Mutational analysis of a minibinder against a DUF7674 protein

The target was a DUF7674 domain-containing protein from Atopobiaceae, possibly represented here by a single domain. Its binding site combined a largely nonpolar helical surface, a loop tryptophan and several surrounding acidic residues.

Target sequence: MDETKLNTLLLERFPELTGQFEEYTSWQDGIETGCFLTFEDLLLPLARQALNAHDKDFLARMGDFIEELMTSDDEHAVNVATVGLIEGLKAYGNPLIRSFLGPVSLEEFDTMAY

Starting binder sequence: SKELRALRRAPEDARLAKKVELNRLRKDGKASPERIQEVIDAVIFLKDLLDALTEPIKIAVAEDKAREALN

Predicted complex (target, then binder):
């Protein structure tokens, strides 16, 4: 699918990533860089930091973003959200994230076989 | 160059596909432990490959930029 669309959405929802995104993607395809890489390498570490810091505003945005992807008609977005974001958050093991996940995301998080 | 930047696209796509397959296999519950481990190993290998490609691509991109500045 369209990596540009998903990376643009990422930066709209998390404008604080803009500098890191530019640095990470400058030696790759820029805004067309695979969103599996940008979500996993840029967004997921911020989510881990927010969990440790109990940053509820960030976590609410994170939960809303994941639910937006999981409920979209874009199969690629659903796949990246599932195995990149939800799986990464479950593997991290901080249960606080469950409080911020929407219903589709939470069902996936809870039923993921770990 | 474009060829070097594209080197990470195929392993990225493959790793995503393997992680999607692994999620399906675990939910299905029918795959052998050996098959599950094969897919896990592929995910790990592809991550290692992606990481290993980072510095060579950065160097090649920096060299391309330096060459363009001379022209």

All structures and changes in binding came from computational assessment of predicted interfaces, and none was measured.

In the starting design, the binder's first helix ran from target Gln28 and Asp29, across Phe36, Leu37 and Val83, to Glu108. Its second helix rested against target Trp27. Each mutant was made from, and compared with, the current lead, initially the starting design. All mutations were in the binder.

With Glu12Ala/Arg15Met/Lys58Ser installed, the design was predicted to be a far inferior binder. In the first helix, Ala12 lost the hydrogen bond to the backbone of target Leu37, and Met15 lost the salt bridge to target Glu40. In the second, Ser58 scarcely reached target Trp27. Any of these losses could have contributed.

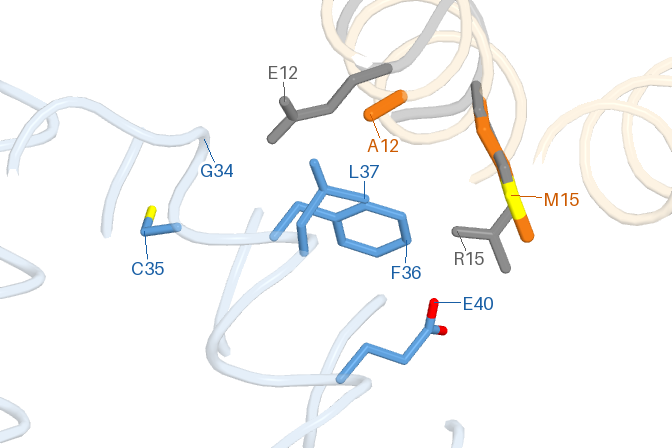
Glu12Ala and Arg15Met beside target Gly34, Phe36, Leu37 and Glu40, with old side chains in gray, new ones in orange and target residues in blue. These views use one predicted model apiece and draw its polar contacts as dashes; the description keeps to bonds found in a majority of the models.

With Ile57Val in place, the modelled binder underperformed the current lead. The shorter second-helix side chain still met target Trp27, perhaps covering less of its ring. Elsewhere, hydrogen bonds from binder Arg5 and Arg8 to target Ser26 and Tyr24 disappeared.

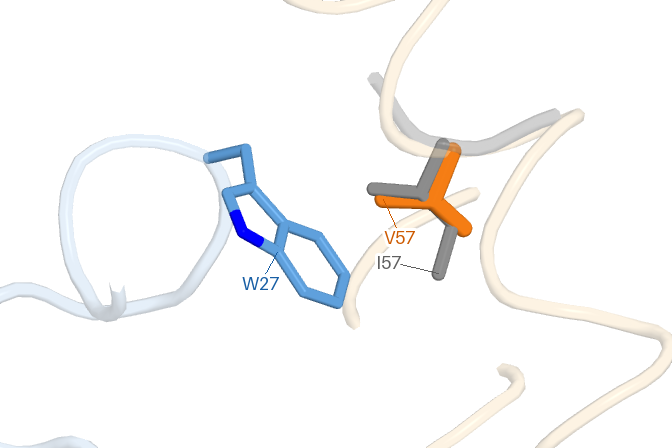
Ile57Val beside target Trp27.

Bearing Arg9Asn/Leu16Trp/Ile57Met, the binder was expected to bind much less strongly, and it could not be placed reliably. Binder Arg9 had paired with target Asp29, Leu16 had lain against target Phe36 and Val80, and Ile57 against target Trp27. A lost charge pair or crowding by the bulky new tryptophan may have been responsible.

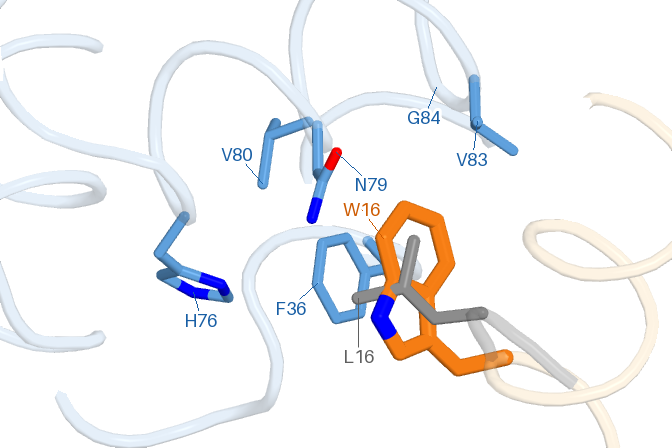
Leu16Trp among target Phe36, His76, Val80 and Val83.

Leu46His/Thr54Ile/Ile57Val left predicted affinity higher, and this second-helix mutant became the current lead. Position 46 made no lasting target contact before or after, while positions 54 and 57 stayed on target Trp27. Binder Arg5 gained a salt bridge to target Asp29. Because Ile57Val alone had been unfavorable, the benefit probably involved the other mutations, and isoleucine may suit an aromatic ring better than the more polar threonine.

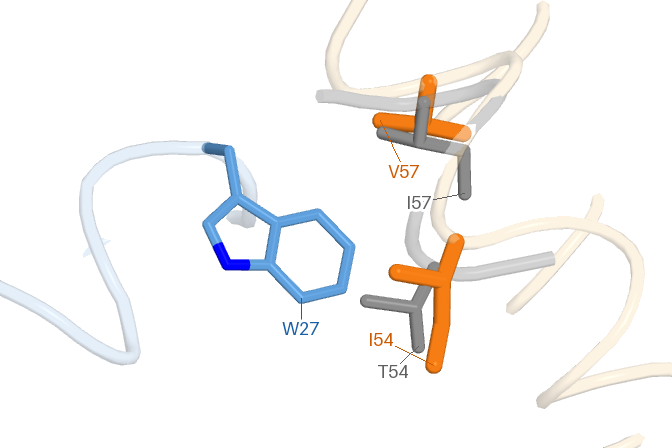
Thr54Ile and Ile57Val beside target Trp27.

Relative to the current lead, Arg5Glu/Leu16Met/Arg26Phe made the computed interaction far weaker, with no dependable binding geometry. Binder Arg5 had engaged target Gln28 and Asp29, so a glutamate there plausibly turned attraction into repulsion. Disturbed packing of binder position 16 on target Phe36, or position 26 on target Ala113, could also have mattered.

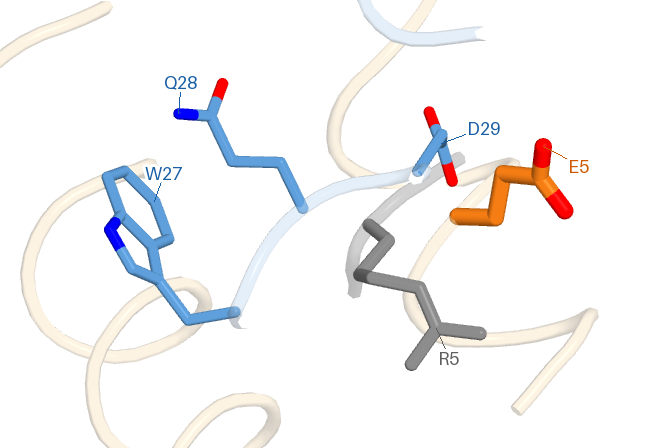
Arg5Glu, overlaid on the earlier design's pose, near target Trp27, Gln28 and Asp29.

For this binder, Leu50Glu was predicted to hinder binding. Both side chains at this second-helix position only grazed target Leu37, so the contacts did not explain the decline.

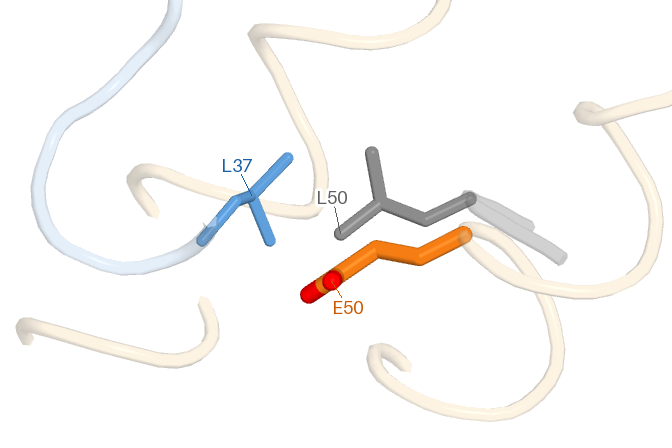
Leu50Glu near target Leu37.

With Arg5Gln/Arg15Pro/Arg26Lys installed, the design was modelled as a much poorer binder of uncertain placement. The mutations removed the charges that had paired with target Asp29 and Glu40 and altered the side chain beside target Ala113. Proline, which lacks a backbone amide hydrogen, may also have disrupted the first helix.

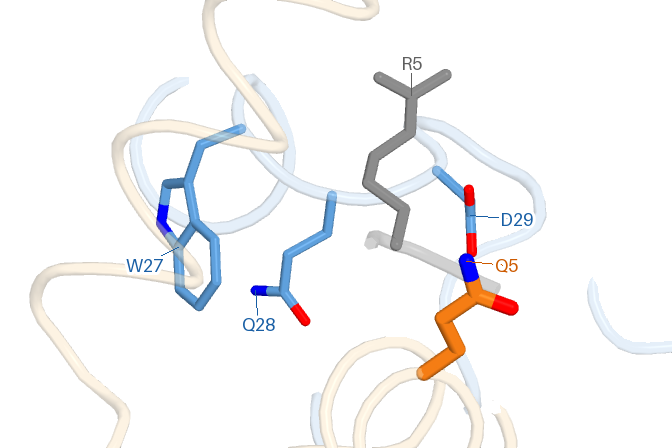
Arg5Gln, overlaid on the earlier design's pose, near target Trp27, Gln28 and Asp29.

With Leu22Gln in place, the binder fell far below the current lead in predicted binding and had no well-defined pose. Binder Leu22, in the first helix, had made no persistent target contact, so lost contacts offered no explanation. The leucine may instead have supported the binder's own fold.

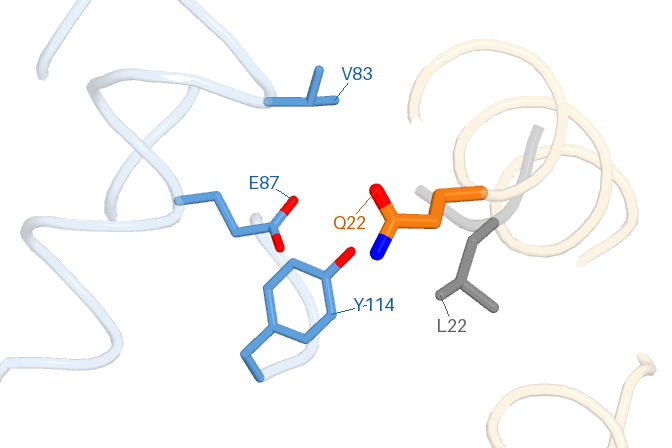
Leu22Gln, overlaid on the earlier design's pose, with target Val83, Glu87 and Tyr114.

Bearing Leu16Ala/Val20Asp/Val61Met, the binder was computed to bind far less strongly, and its position was unresolved. Binder Leu16 and Val20 had together covered target Phe36, Asn79, Val80 and Val83. Shrinking one and charging the other probably suited this mostly nonpolar patch poorly, although the change at binder Val61, which had touched target Trp27, could not be discounted.

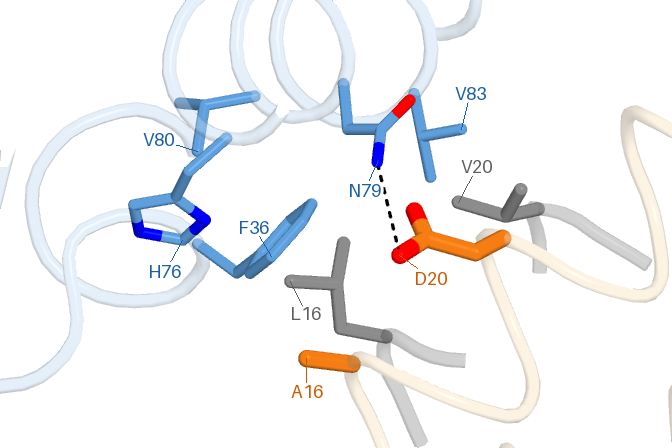
Leu16Ala and Val20Asp facing target Phe36, Asn79, Val80 and Val83.

Arg8Gly/Glu12Asp/Leu22Ile left expected affinity much lower and gave no reliable complex. Binder Arg8 had rested on target Trp27 and hydrogen-bonded to target Gln28, while binder Glu12 had bonded to the backbone of target Gly34. Glycine removed the former side chain and may have loosened the helix, and aspartate may have been too short to replace the latter.

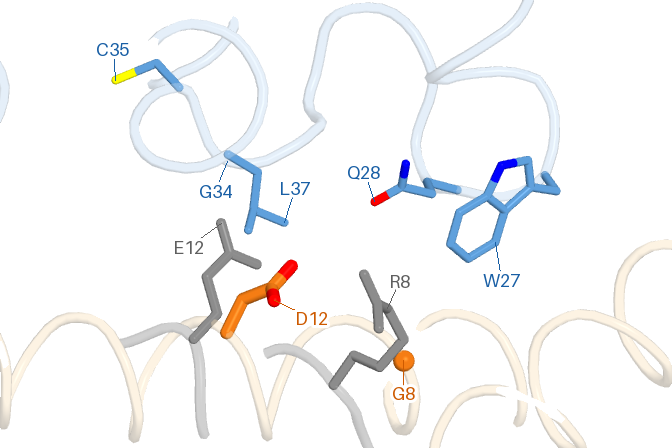
Glu12Asp and Arg8Gly, overlaid on the earlier design's pose, near target Trp27, Gln28, Gly34 and Leu37.

Relative to the current lead, Asn23Tyr/Lys27His/Val57Gln made the predicted interaction much weaker. Binder Tyr23 packed against target Thr82, Val83, Glu108 and Met112, which the asparagine had only brushed. However, binder His27 exchanged the salt bridge with target Glu108 for contacts with target Thr111 and Met112, Gln57 put a polar group by target Trp27, and binder Arg5 released target Gln28. The added packing apparently failed to compensate.

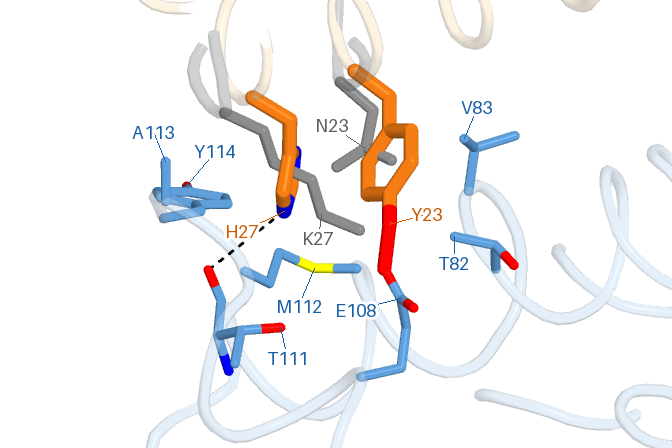
Asn23Tyr and Lys27His near target Thr82, Val83, Glu108, Thr111 and Met112.

Val20Tyr greatly hindered modelled binding. The tyrosine retained contact with target Asn79 and Val83, but binder Arg15 came off target Phe36 and binder Leu16 off target Val80. The larger ring may have displaced the first helix, at a cost that new salt bridges to target Glu40 and Asp41 did not repay.

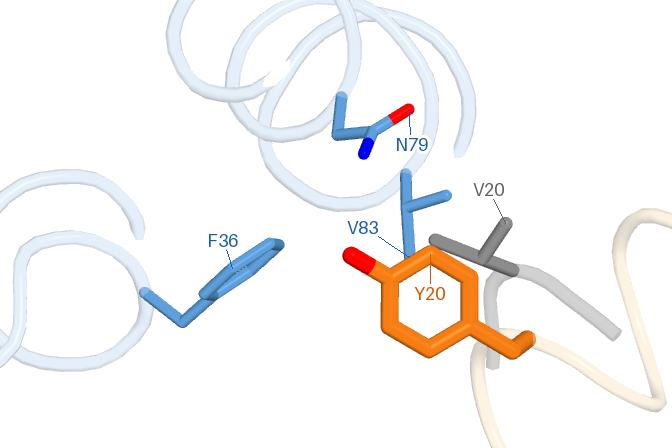
Val20Tyr beside target Phe36, Asn79 and Val83.

With Asp28Ser/Leu50Ala/Val57Ile installed, the design was expected to be an inferior binder. Binder position 28 still had no regular target contact, Ala50 gave up a marginal touch on target Leu37, and the restored Ile57 remained on target Trp27. These small differences did not clearly account for the result.

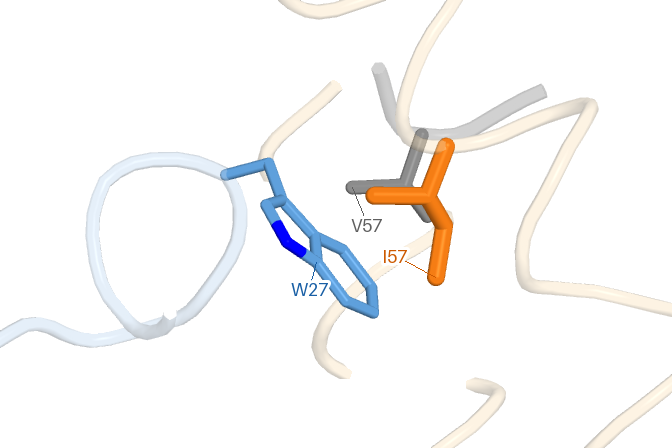
Val57Ile beside target Trp27.

With Arg9Ser/Arg15Glu/Leu16Met in place, the binder was predicted to trail the current lead by a wide margin, and its pose was uncertain. The arginines had formed salt bridges with target Asp29 and Glu40, and the new glutamate probably repelled the latter. The effect of a more flexible methionine beside target Phe36 was not isolated.

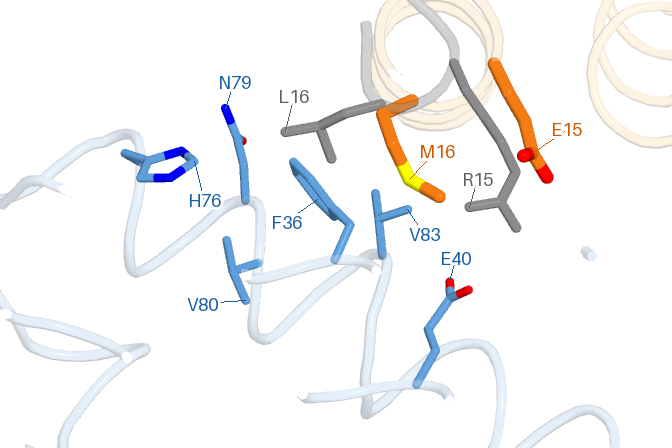
Leu16Met and Arg15Glu near target Phe36, Glu40, Val80 and Val83.

Bearing Arg5Glu/Leu16Arg/Val57Arg, the binder bound far less strongly in the model and found no convincing orientation. The mutations set an acid near target Asp29 and put charges where nonpolar side chains had met target Phe36, Val80 and Trp27. Each was a plausible liability.

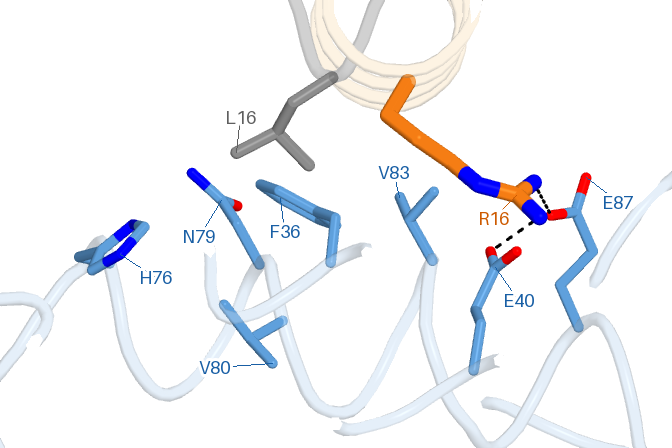
Leu16Arg among target Phe36, Glu40, Val80 and Val83.

Asp13Ile left computed affinity higher and was carried into the current lead. Neither residue at this first-helix position contacted the target consistently, suggesting an indirect effect, perhaps a steadier helix. Binder Arg9 gained contact with target Glu3, and binder Glu12 packed against target Gly34. Binder Arg5 traded its salt bridge with target Asp29 for a hydrogen bond to the backbone of target Ser26.

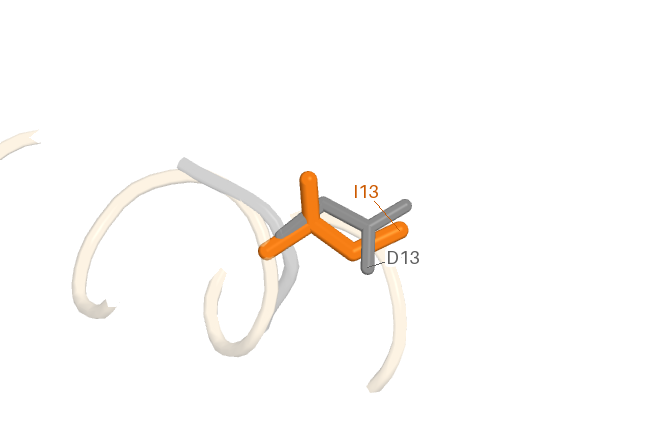
Asp13Ile, with no target residue near enough to be drawn.

Relative to the current lead, Pro11Ala/Lys19Glu/Leu50Glu made the predicted interaction stronger, and all three mutations were retained. Binder Glu19 still lay against target Phe36 and Val83, but a salt bridge to target Glu87 gave way to neighboring like charges. Binder Glu50, unfavorable alone in an earlier lead, loosened contact with target Leu37. Neither change readily explained the gain. Position 11 had no stable target contact, but replacing its proline may have regularized the first helix. Consistent with this, binder Glu12 gained a hydrogen bond to the backbone of target Leu37, and binder Arg5 again paired with target Asp29.

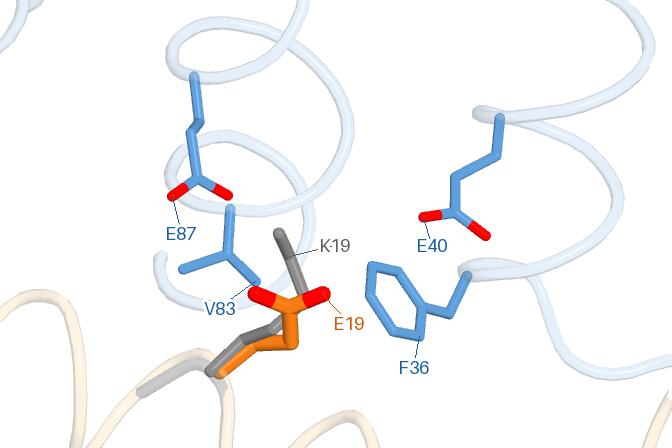
Lys19Glu near target Phe36, Glu40, Val83 and Glu87.

For this binder, Arg5Phe/Glu12Arg/Glu19Gln was predicted to hinder binding severely, leaving no trustworthy pose. Binder Glu12 had hydrogen-bonded to the backbone of target Phe36 and Leu37, presumably as an acceptor, a role that an arginine side chain cannot fill. Binder Phe5 could not form a salt bridge with target Asp29, and any relief of repulsion by Gln19 was evidently insufficient.

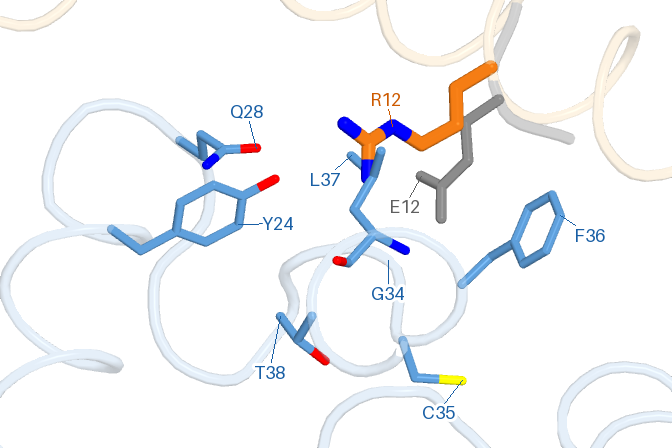
Glu12Arg, overlaid on the earlier design's pose, near target Gly34, Cys35, Phe36 and Leu37.

The best design overall carried Pro11Ala/Asp13Ile/Lys19Glu/Leu46His/Leu50Glu/Thr54Ile/Ile57Val. It was predicted to bind far better than the starting design, and its interface was modelled with confidence.

Final binder sequence: SKELRALRRAAEIARLAKEVELNRLRKDGKASPERIQEVIDAVIFHKDLEDALIEPVKIAVAEDKAREALN

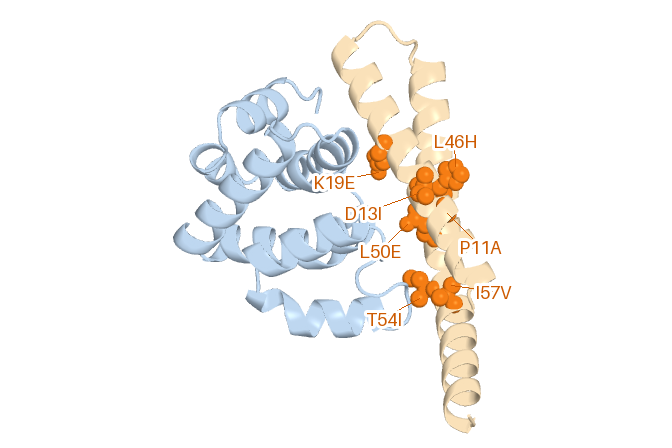
The whole final complex, with the target in pale blue, the binder in pale orange and side chains that differ from the start as orange spheres.

Taken together, the predictions favored a first helix with Glu12 reaching the target backbone at Phe36 and Leu37, and with aliphatic Leu16 and Val20 covering the target patch around Phe36, Val80 and Val83. Around this center, binder Arg5, Arg9, Arg15 and Lys27 paired with target Asp29, Glu3, Glu40 and Glu108, respectively. Target Trp27 was surrounded by the binder's nonpolar Ile54, Val57 and Val61 and by the long side chains of Arg8 and Lys58. Many of these preferences were inferred from combined mutations, and not every charge pair was needed, since the one with target Glu87 was lost in an improved design.

The predictions also favored isoleucine at binder position 13, leucine at 22 and possibly alanine over proline at 11, although none held a steady target contact. They argued against a bulky ring at position 20 and, less directly, against replacing Glu12 or Leu16, placing acids at 5 or 15, putting polar side chains at 57, or introducing proline or glycine into the first helix.